Mutational analysis of a minibinder against a Streptomyces MMPL family transporter

The target was an MMPL family transporter from Streptomyces, possibly a single domain of it.

Target sequence: MPGTESQKALDLLKEKFPAASADGASARVVVRTPAHEKISDAQPKKNVATLAADLSKAPQVVATSDPFTTGAVSKDGTSAHTIVTYKVAALKISDDAHNALKKAADDARANGLVVEMGGDAVPADARHGAGSERATGPRNR

Starting binder sequence: SPAEEKKYRGDLFYIRHVAKERDIEALKNVRKNFKKKAKKSKNPAFINEIIDLIELLIKFIKKEQ

Predicted starting complex, target first:
């Protein structure tokens, strides 16, 4: 019974929406605002849109989710996240794609966002670019 | 429609992602936001198909638990 019901639902998603069928790697990109700002404020929201556009243009990326469409915004409104889906498995992600991911995150940080990245598309050294200590196992939820 | 599928393609991958994680709270949040979009849309039919899918995903995940 477990696995059968959820697999039926996932199969239905592929049947109804074939554009969502890619099985490649993914990256979870979490953004947080500085103190006293909300993700939905005009400037942070524009900065998040810029990050999403940069991520969508990266090599081997099929699509990115929009946190304002999906509601992937924390209850206190200070963080949001997007899922970046690749057309290839993690081991086949190119250096150009890794560099584009890193550049998009760095540009967002330069605009004032705190950016953390995780998921099988993200190399270990890029996960530490969010200001976390390399020697510890950061929580990435 | 193909154009609407392209428009929401990334969001459909998000729905798949949180469904694979069995994250019902995230699915409820996505459903809520798509309902808001449907109210503002001149042609909400495709958005309503997405909402129907999310409701089925929640139902099947609950049956699995």
């Amino acid at each position: 019974m477990p696995g059968t019901e959820s697999q039926k639902a996932l199969d239905l998603l592929k049947e109804k929406f074939p554009a969502a069928s890619a099985d490649g790697a993914s990256a979870r990109v979490v953004v947080r605002t500085p103190a006293h700002e909300k993700i939905s404020d005009a400037q942070p929201k524009k900065n998040v849109a810029t990050l999403a556009a940069d991520l969508s243009k990266a090599p081997q990326v099929v699509a990115t989710s929009d946190p304002f469409t999906t509601g992937a915004v924390s209850k206190d409104g200070t963080s949001a996240h997007t899922i970046v889906t690749y057309k290839v498995a993690a081991l086949k992600i190119s250096d150009d794609a890794h560099n584009a991911l890193k550049k998009a995150a760095d540009d967002a940080r330069a605009n004032g966002l705190v950016v953390e990245m995780g998921g099988d598309a993200v190399p270990a050294d890029a996960r530490h670019g969010a200001g976390s200590e390399r020697a510890t196992g950061p929580r990435n939820r | 429609s193909p154009a609407e599928e392209k428009k929401y393609r990334g969001d459909l991958f998000y729905i798949r992602h949180v469904a694979k994680e069995r994250d019902i709270e995230a699915l409820k949040n996505v459903r809520k936001n798509f309902k808001k979009k449907a109210k503002k849309s001149k042609n909400p039919a495709f958005i309503n198909e997405i909402i129907d899918l999310i409701e089925l995903l929640i139902k099947f995940i609950k049956k699995e638990q």

All structures and all changes in binding were computed, not determined by experiment.

1. D11N and I15W, both in helix 1, gave a large predicted loss of binding against the reference (the best design so far, here the starting binder). Binder D11 had hydrogen-bonded to the backbone of target D66 and rested against T69 and T70, whereas N11 only hydrogen-bonded to T69. The bulky W15 lay against target L13, which I15 had merely grazed. The effects of the two mutations could not be separated.

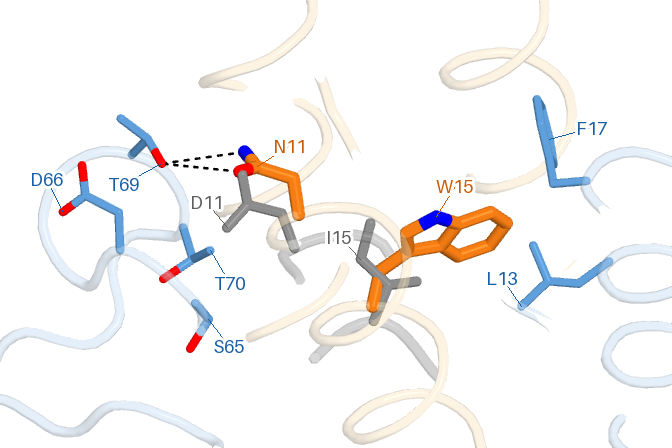
D11N and I15W near target L13, D66, T69 and T70, with old side chains in gray, new ones in orange and target residues in blue. Throughout, dashed lines are the polar contacts of just the one model drawn; the text goes by what most predictions agree on, which may be fewer bonds.

2. I15Y and E64H were predicted to diminish binding greatly. In helix 3, binder E64 had contacted target P2, G3 and S6, with hydrogen bonds to the G3 backbone and to S6. H64 touched only target E5, while Y15 reached target L13. A carboxylate may suit the start of this target helix, where backbone NH groups are available as donors.

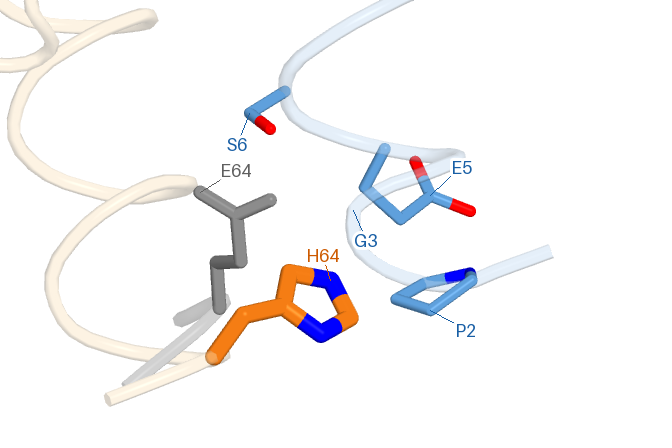
E64H beside target P2, G3, E5 and S6.

3. The helix 1 mutant carrying Y8H and Y14R showed a large predicted loss. Binder Y8 had leaned on target T69, and Y14 had occupied a patch formed by target S65, T70, A72, H81 and I83. The mutant could not be placed reliably, so its contacts were unknown. A flexible, charged arginine was plausibly a poor substitute for the ring on that largely uncharged surface, although Y8H may have contributed.

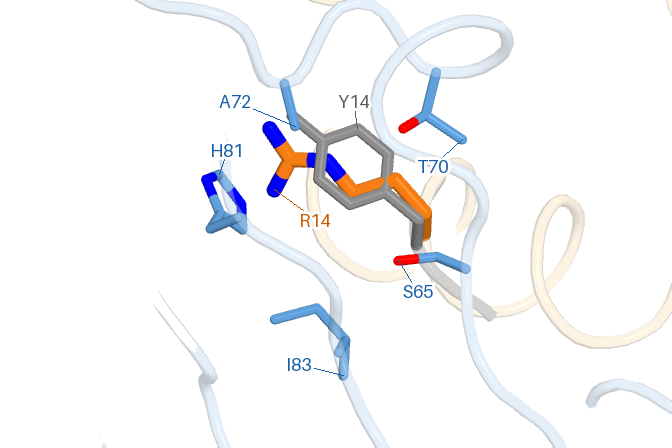
Y14R with target S65, T70, A72, H81 and I83.

4. K20P and K37R led to a predicted loss. Binder P20 kept the lysine's contact with target L10, though proline may have strained helix 1. In helix 2, R37 hydrogen-bonded to the backbone of target T69, against which K37 had rested. Binder D11 also traded its original contacts for a hydrogen bond to T69, suggesting an altered fit against this part of the target.

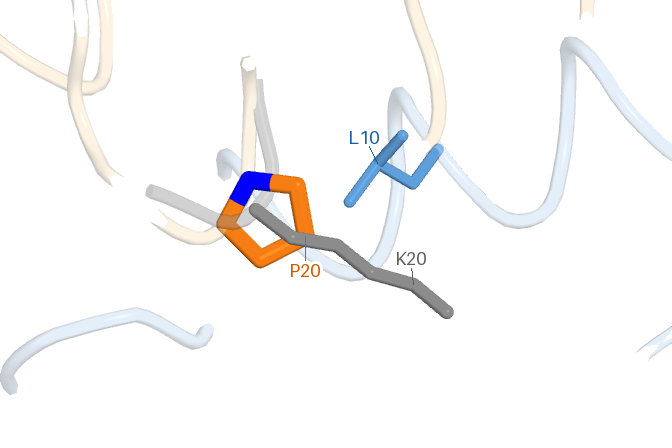
K20P next to target L10.

5. Pairing K37R with L57K was predicted to diminish binding sharply. Binder R37 lay against target T69 much as the lysine had. In helix 3, however, L57 had covered target A9, and K57 found no lasting partner. Placing a charge opposite a small nonpolar residue was a likely cause, but an effect of K37R was not excluded.

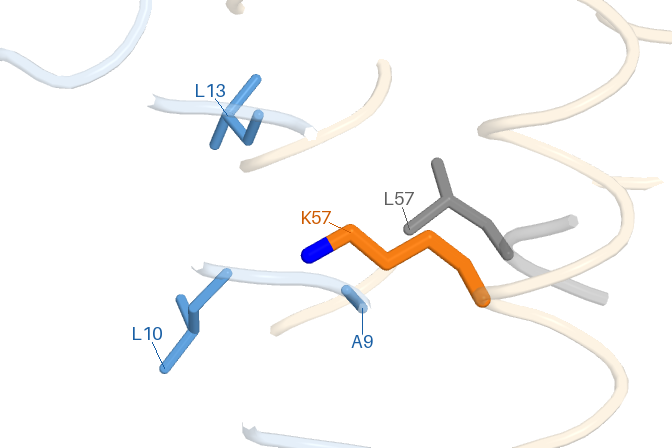
L57K with target A9, L10 and L13.

6. L57I and F60L, both in helix 3, left predicted binding about the same, and the starting binder remained the reference. Binder I57 preserved the contact with target A9, and L60 touched target K8 in addition to E5 and A9, the partners of F60. This face of the helix apparently tolerated nonpolar side chains of different shapes.

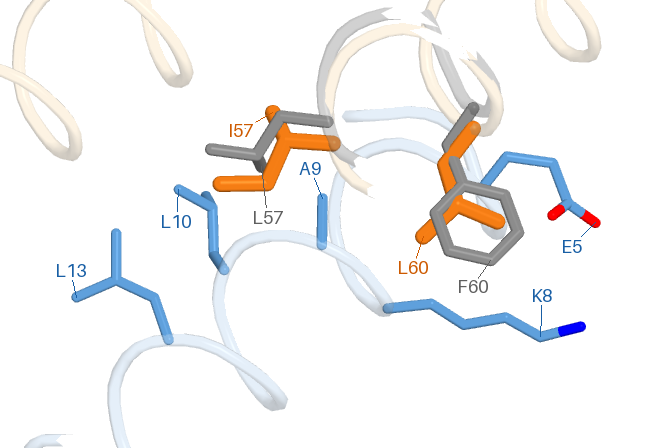
L57I and F60L facing target E5, K8, A9, L10 and L13.

7. L12P and F13D produced a large predicted loss. In helix 1, binder L12 had contacted target F17 and A20, and F13 had nestled among target A20, A22, V62, A63 and T85. No dependable bound arrangement emerged for the mutant. Proline can break a helix, and aspartate is costly to bury among mostly nonpolar groups, so either could have been responsible.

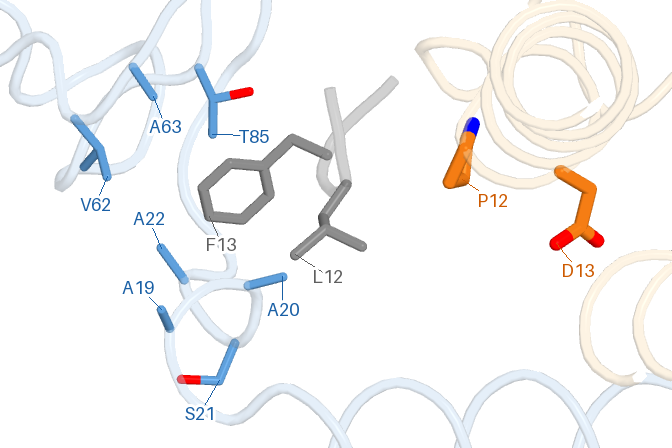
L12P and F13D, with the mutant superimposed on the reference pose, near target A20, A22, V62, A63 and T85.

8. R9N together with E49Y was predicted to diminish binding. The long side chain of binder R9, in helix 1, had lain along target A19, V62 and A63, which the shorter N9 scarcely reached. In helix 3, Y49 engaged target K16 and F17, whereas E49 had only brushed F17. The added aromatic contact may have failed to offset the lost reach at position 9.

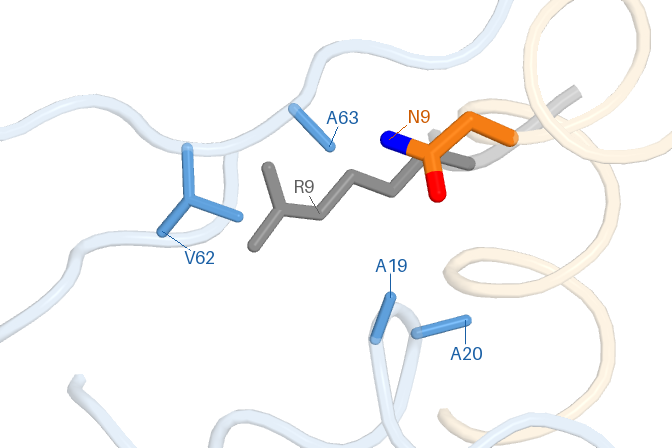
R9N beside target A19, A20, V62 and A63.

9. L53I and F60A gave a predicted gain, and this mutant became the reference. In helix 3, binder L53 had contacted target L13 and F17, while I53 met target L12, L13 and K16. A60 touched target E5 and S6 instead of E5 and A9, and binder E64 gained hydrogen bonds to the backbone of target T4 and E5. Together the mutations may have let helix 3 settle closer to the start of the target helix.

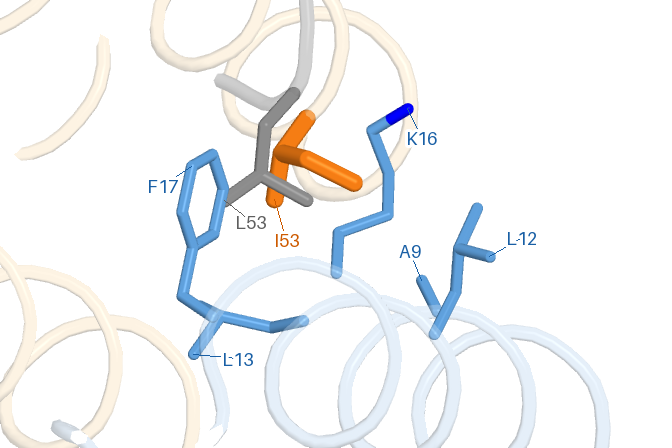
L53I with target A9, L12, L13, K16 and F17.

10. G10M and R16N, in helix 1, were predicted to diminish binding greatly. Binder R16 had touched target L10, hydrogen-bonded to the A22 backbone and formed a salt bridge with D23, while N16 contacted only target L13. M10 pressed against target A63, which glycine had hardly touched, and binder R9 lost its contacts with target A19 and A63. Crowding by methionine, a poorly suited asparagine, or both could have accounted for the result.

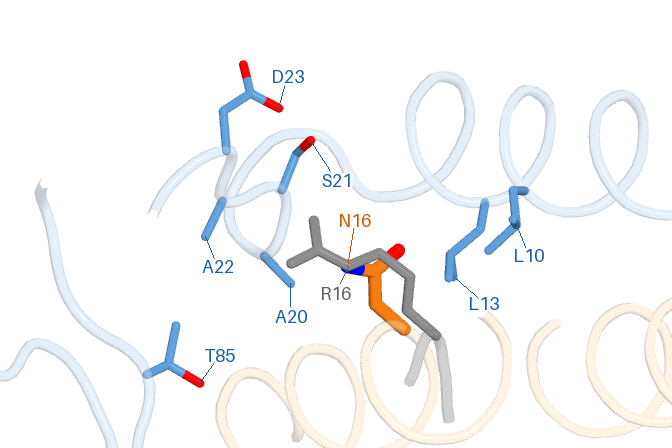
R16N near target L10, L13, A22 and D23.

11. A predicted loss followed from F46I and A60V in helix 3. Binder I46 still contacted target F17, and V60 still contacted target E5 and S6, so the direct contacts did not explain the outcome. Binder E64 did lose its hydrogen bond to the backbone of target T4. Both new residues were β-branched, a shape that helices accommodate less readily.

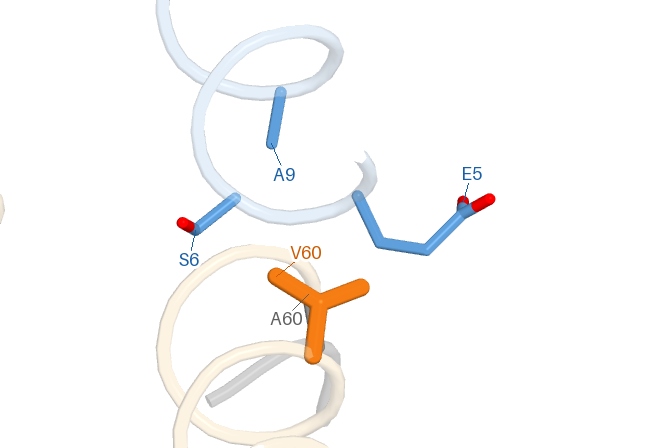
A60V facing target E5, S6 and A9.

12. D11N and E64Q, each replacing an acid with its amide, gave a large predicted loss. Binder N11 lacked the aspartate's hydrogen bond to the target D66 backbone and only skimmed T69 and T70. Q64 stayed against target G3 and S6 and still hydrogen-bonded to S6, but lost the bonds to the backbone of T4, E5 and S6. This fitted a preference for negative charge at position 64, although D11N had also been present in mutant 1.

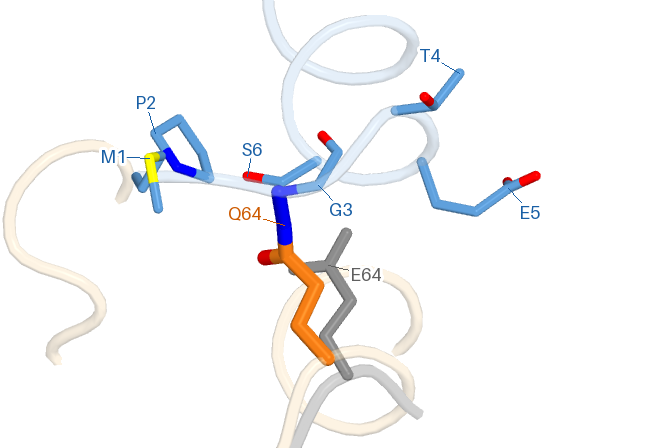
E64Q beside target G3, T4, E5 and S6.

13. With I50Y and I53P in helix 3, predicted binding was essentially unchanged, and neither mutation was kept. Binder Y50 retained the isoleucine's contact with target F17, added L13 and K16, and hydrogen-bonded to the K16 backbone. P53 held on to target L12 and K16 but lost L13. The wider reach of tyrosine may have balanced a cost from proline.

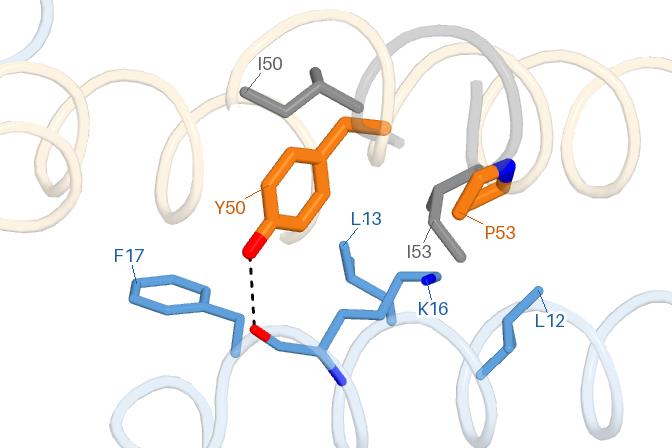
I50Y and I53P with target L12, L13, K16 and F17.

14. F13L and E64D were predicted to boost binding, and both passed into the reference. Binder L13 kept the phenylalanine's contacts with target A20 and T85 but gave up A22, V62 and A63. D64 lay against target G3 and E5 and retained the hydrogen bonds to S6 and to the E5 and S6 backbone, though not to T4. The shorter acid thus still capped the target helix, but the contacts did not show which mutation helped or why.

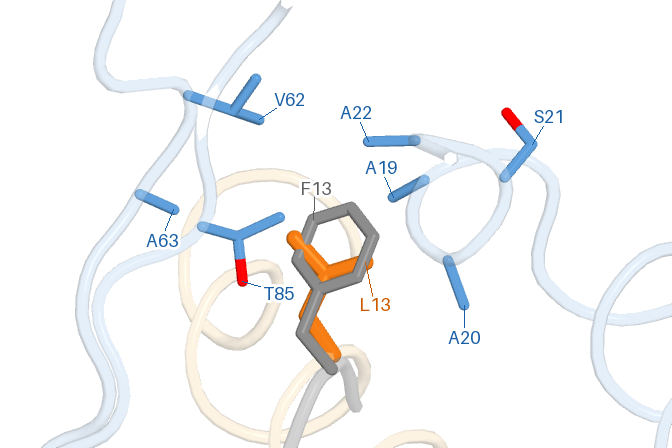
F13L among target A20, A22, V62, A63 and T85.

15. D11A and V30A made no appreciable difference to predicted binding, and the reference was retained. Binder A11 lost the hydrogen bond to the target D66 backbone and only grazed T69 and T70. In helix 2, V30 had contacted target T70 and shared a backbone hydrogen bond with it, whereas A30 hardly reached it. Unless V30A compensated, the D11 hydrogen bond was dispensable, so its absence alone was unlikely to explain mutants 1 and 12.

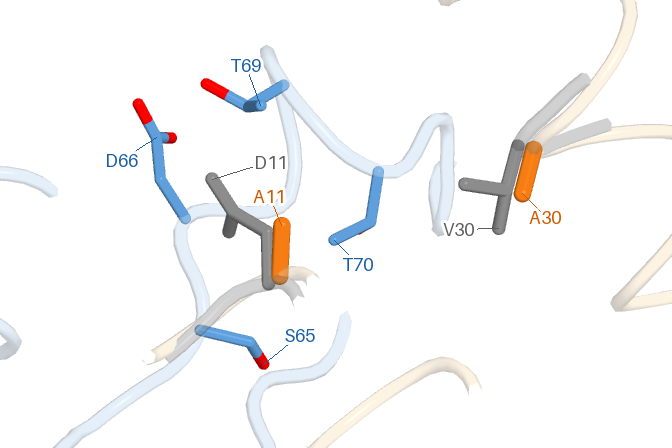
D11A and V30A near target S65, D66, T69 and T70.

16. E4D and R16A, in helix 1, were about neutral for predicted binding and were not carried forward. Neither acid at binder position 4 made a persistent target contact. A16 gave up the arginine's salt bridge with target D23 and its hydrogen bonds to the A20 and A22 backbone, but also removed a positive charge close to target K14. These effects may have cancelled, which suggested that mutant 10 had suffered from more than the removal of arginine.

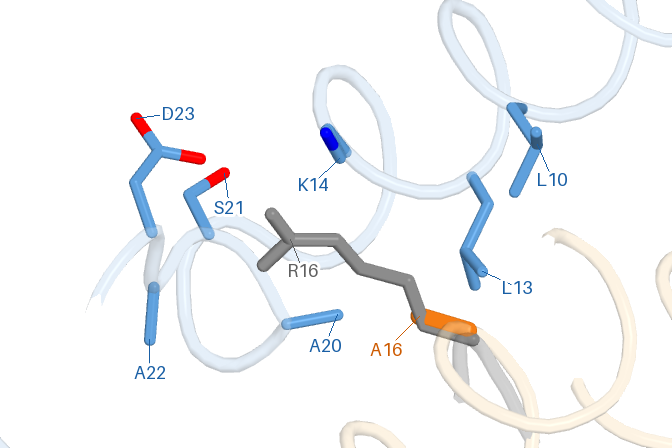
R16A with target K14, A20, A22 and D23.

17. Combining V30A with K37I in helix 2 gave a predicted gain and a new reference. Binder A30 kept the backbone hydrogen bond with target T70 without the valine's packing, I37 replaced lysine against target T69, and binder N33 gained a contact with target G71. Isoleucine may have suited the threonine methyl group while alanine allowed a close approach, but neither mutation was tested alone.

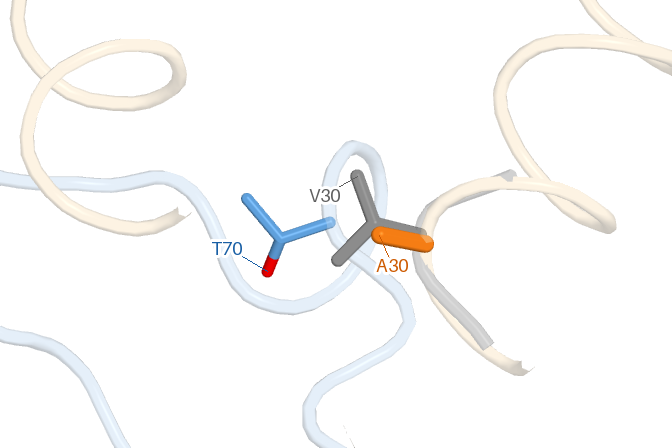
V30A next to target T70.

18. D11Y and N33T were predicted to diminish binding strongly. Binder Y11 lay against target T69 and T70 without the aspartate's hydrogen bond, and binder Y8 lost its contact with T69. In helix 2, N33 had hydrogen-bonded to the target F68 backbone and touched G71, whereas T33 met only T69. Since alanine had been tolerated at position 11, the bulk of tyrosine or the loss of the N33 hydrogen bond was the more plausible cause.

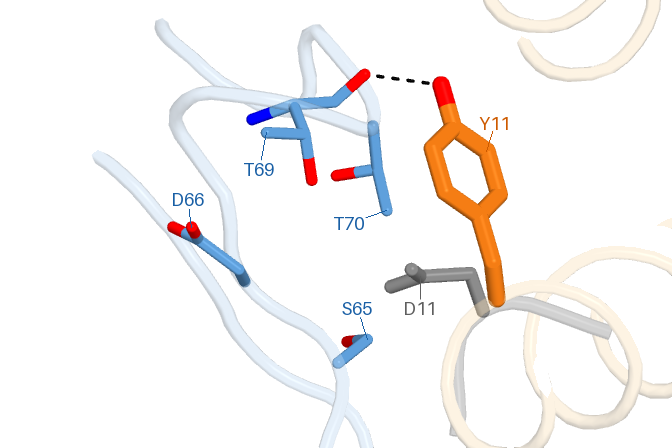
D11Y beside target S65, D66, T69 and T70.

19. Y14S and I53W resulted in a predicted loss. Of the target patch covered by binder Y14 (S65, T70, A72, H81 and I83), S14 reached only I83. W53 preserved the isoleucine's contacts with target L12, L13 and F17 and added a hydrogen bond to the A9 backbone. Removal of the tyrosine ring was the likelier cause, in keeping with mutant 3, although tryptophan may also have been too bulky.

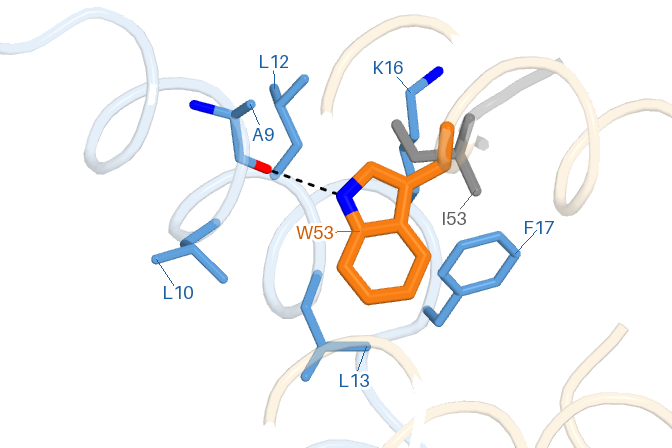
I53W with target A9, L12, L13 and F17.

The best design was mutant 17, which carried F13L, V30A, K37I, L53I, F60A and E64D. Its interface was modelled with confidence, and it showed a large predicted gain in binding over the starting binder.

Final binder sequence: SPAEEKKYRGDLLYIRHVAKERDIEALKNARKNFKKIAKKSKNPAFINEIIDIIELLIKAIKKDQ

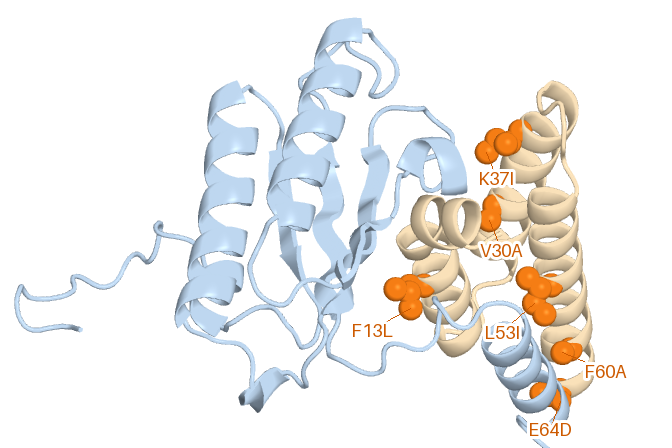
The whole final complex, with the target in pale blue, the binder in pale orange and the side chains that differ from the start as orange spheres.

Because mutations came in pairs, the preferences of individual positions remained inferences. In binder helix 1, the predictions favored tyrosine at 14 for the target patch around A72, H81 and I83, leucine at 12 against target F17, and a nonpolar residue such as leucine at 13 against target A20 and T85. A long side chain at 9 appeared useful for spanning target A19, V62 and A63. The polar contacts of binder D11 and R16 seemed less important, since mutants with alanine at either position were about neutral. In helix 2, the favored combination was alanine at 30, a hydrogen-bonding asparagine at 33 and isoleucine at 37, facing target F68 to G71.

In binder helix 3, the predictions favored nonpolar side chains at 46, 50, 53 and 57 along the target surface from A9 to F17, with alanine at 60 and a carboxylate at 64 to accept backbone hydrogen bonds from target E5 and S6. They disfavored mutants that put a charge at binder position 13, 14 or 57, shortened the side chain at 9 or 14, removed the acid at 64, or introduced proline into helix 1. Methionine at 10, asparagine or tyrosine at 11, an aromatic ring at 15 and arginine at 37 likewise appeared only in mutants with a predicted loss of binding.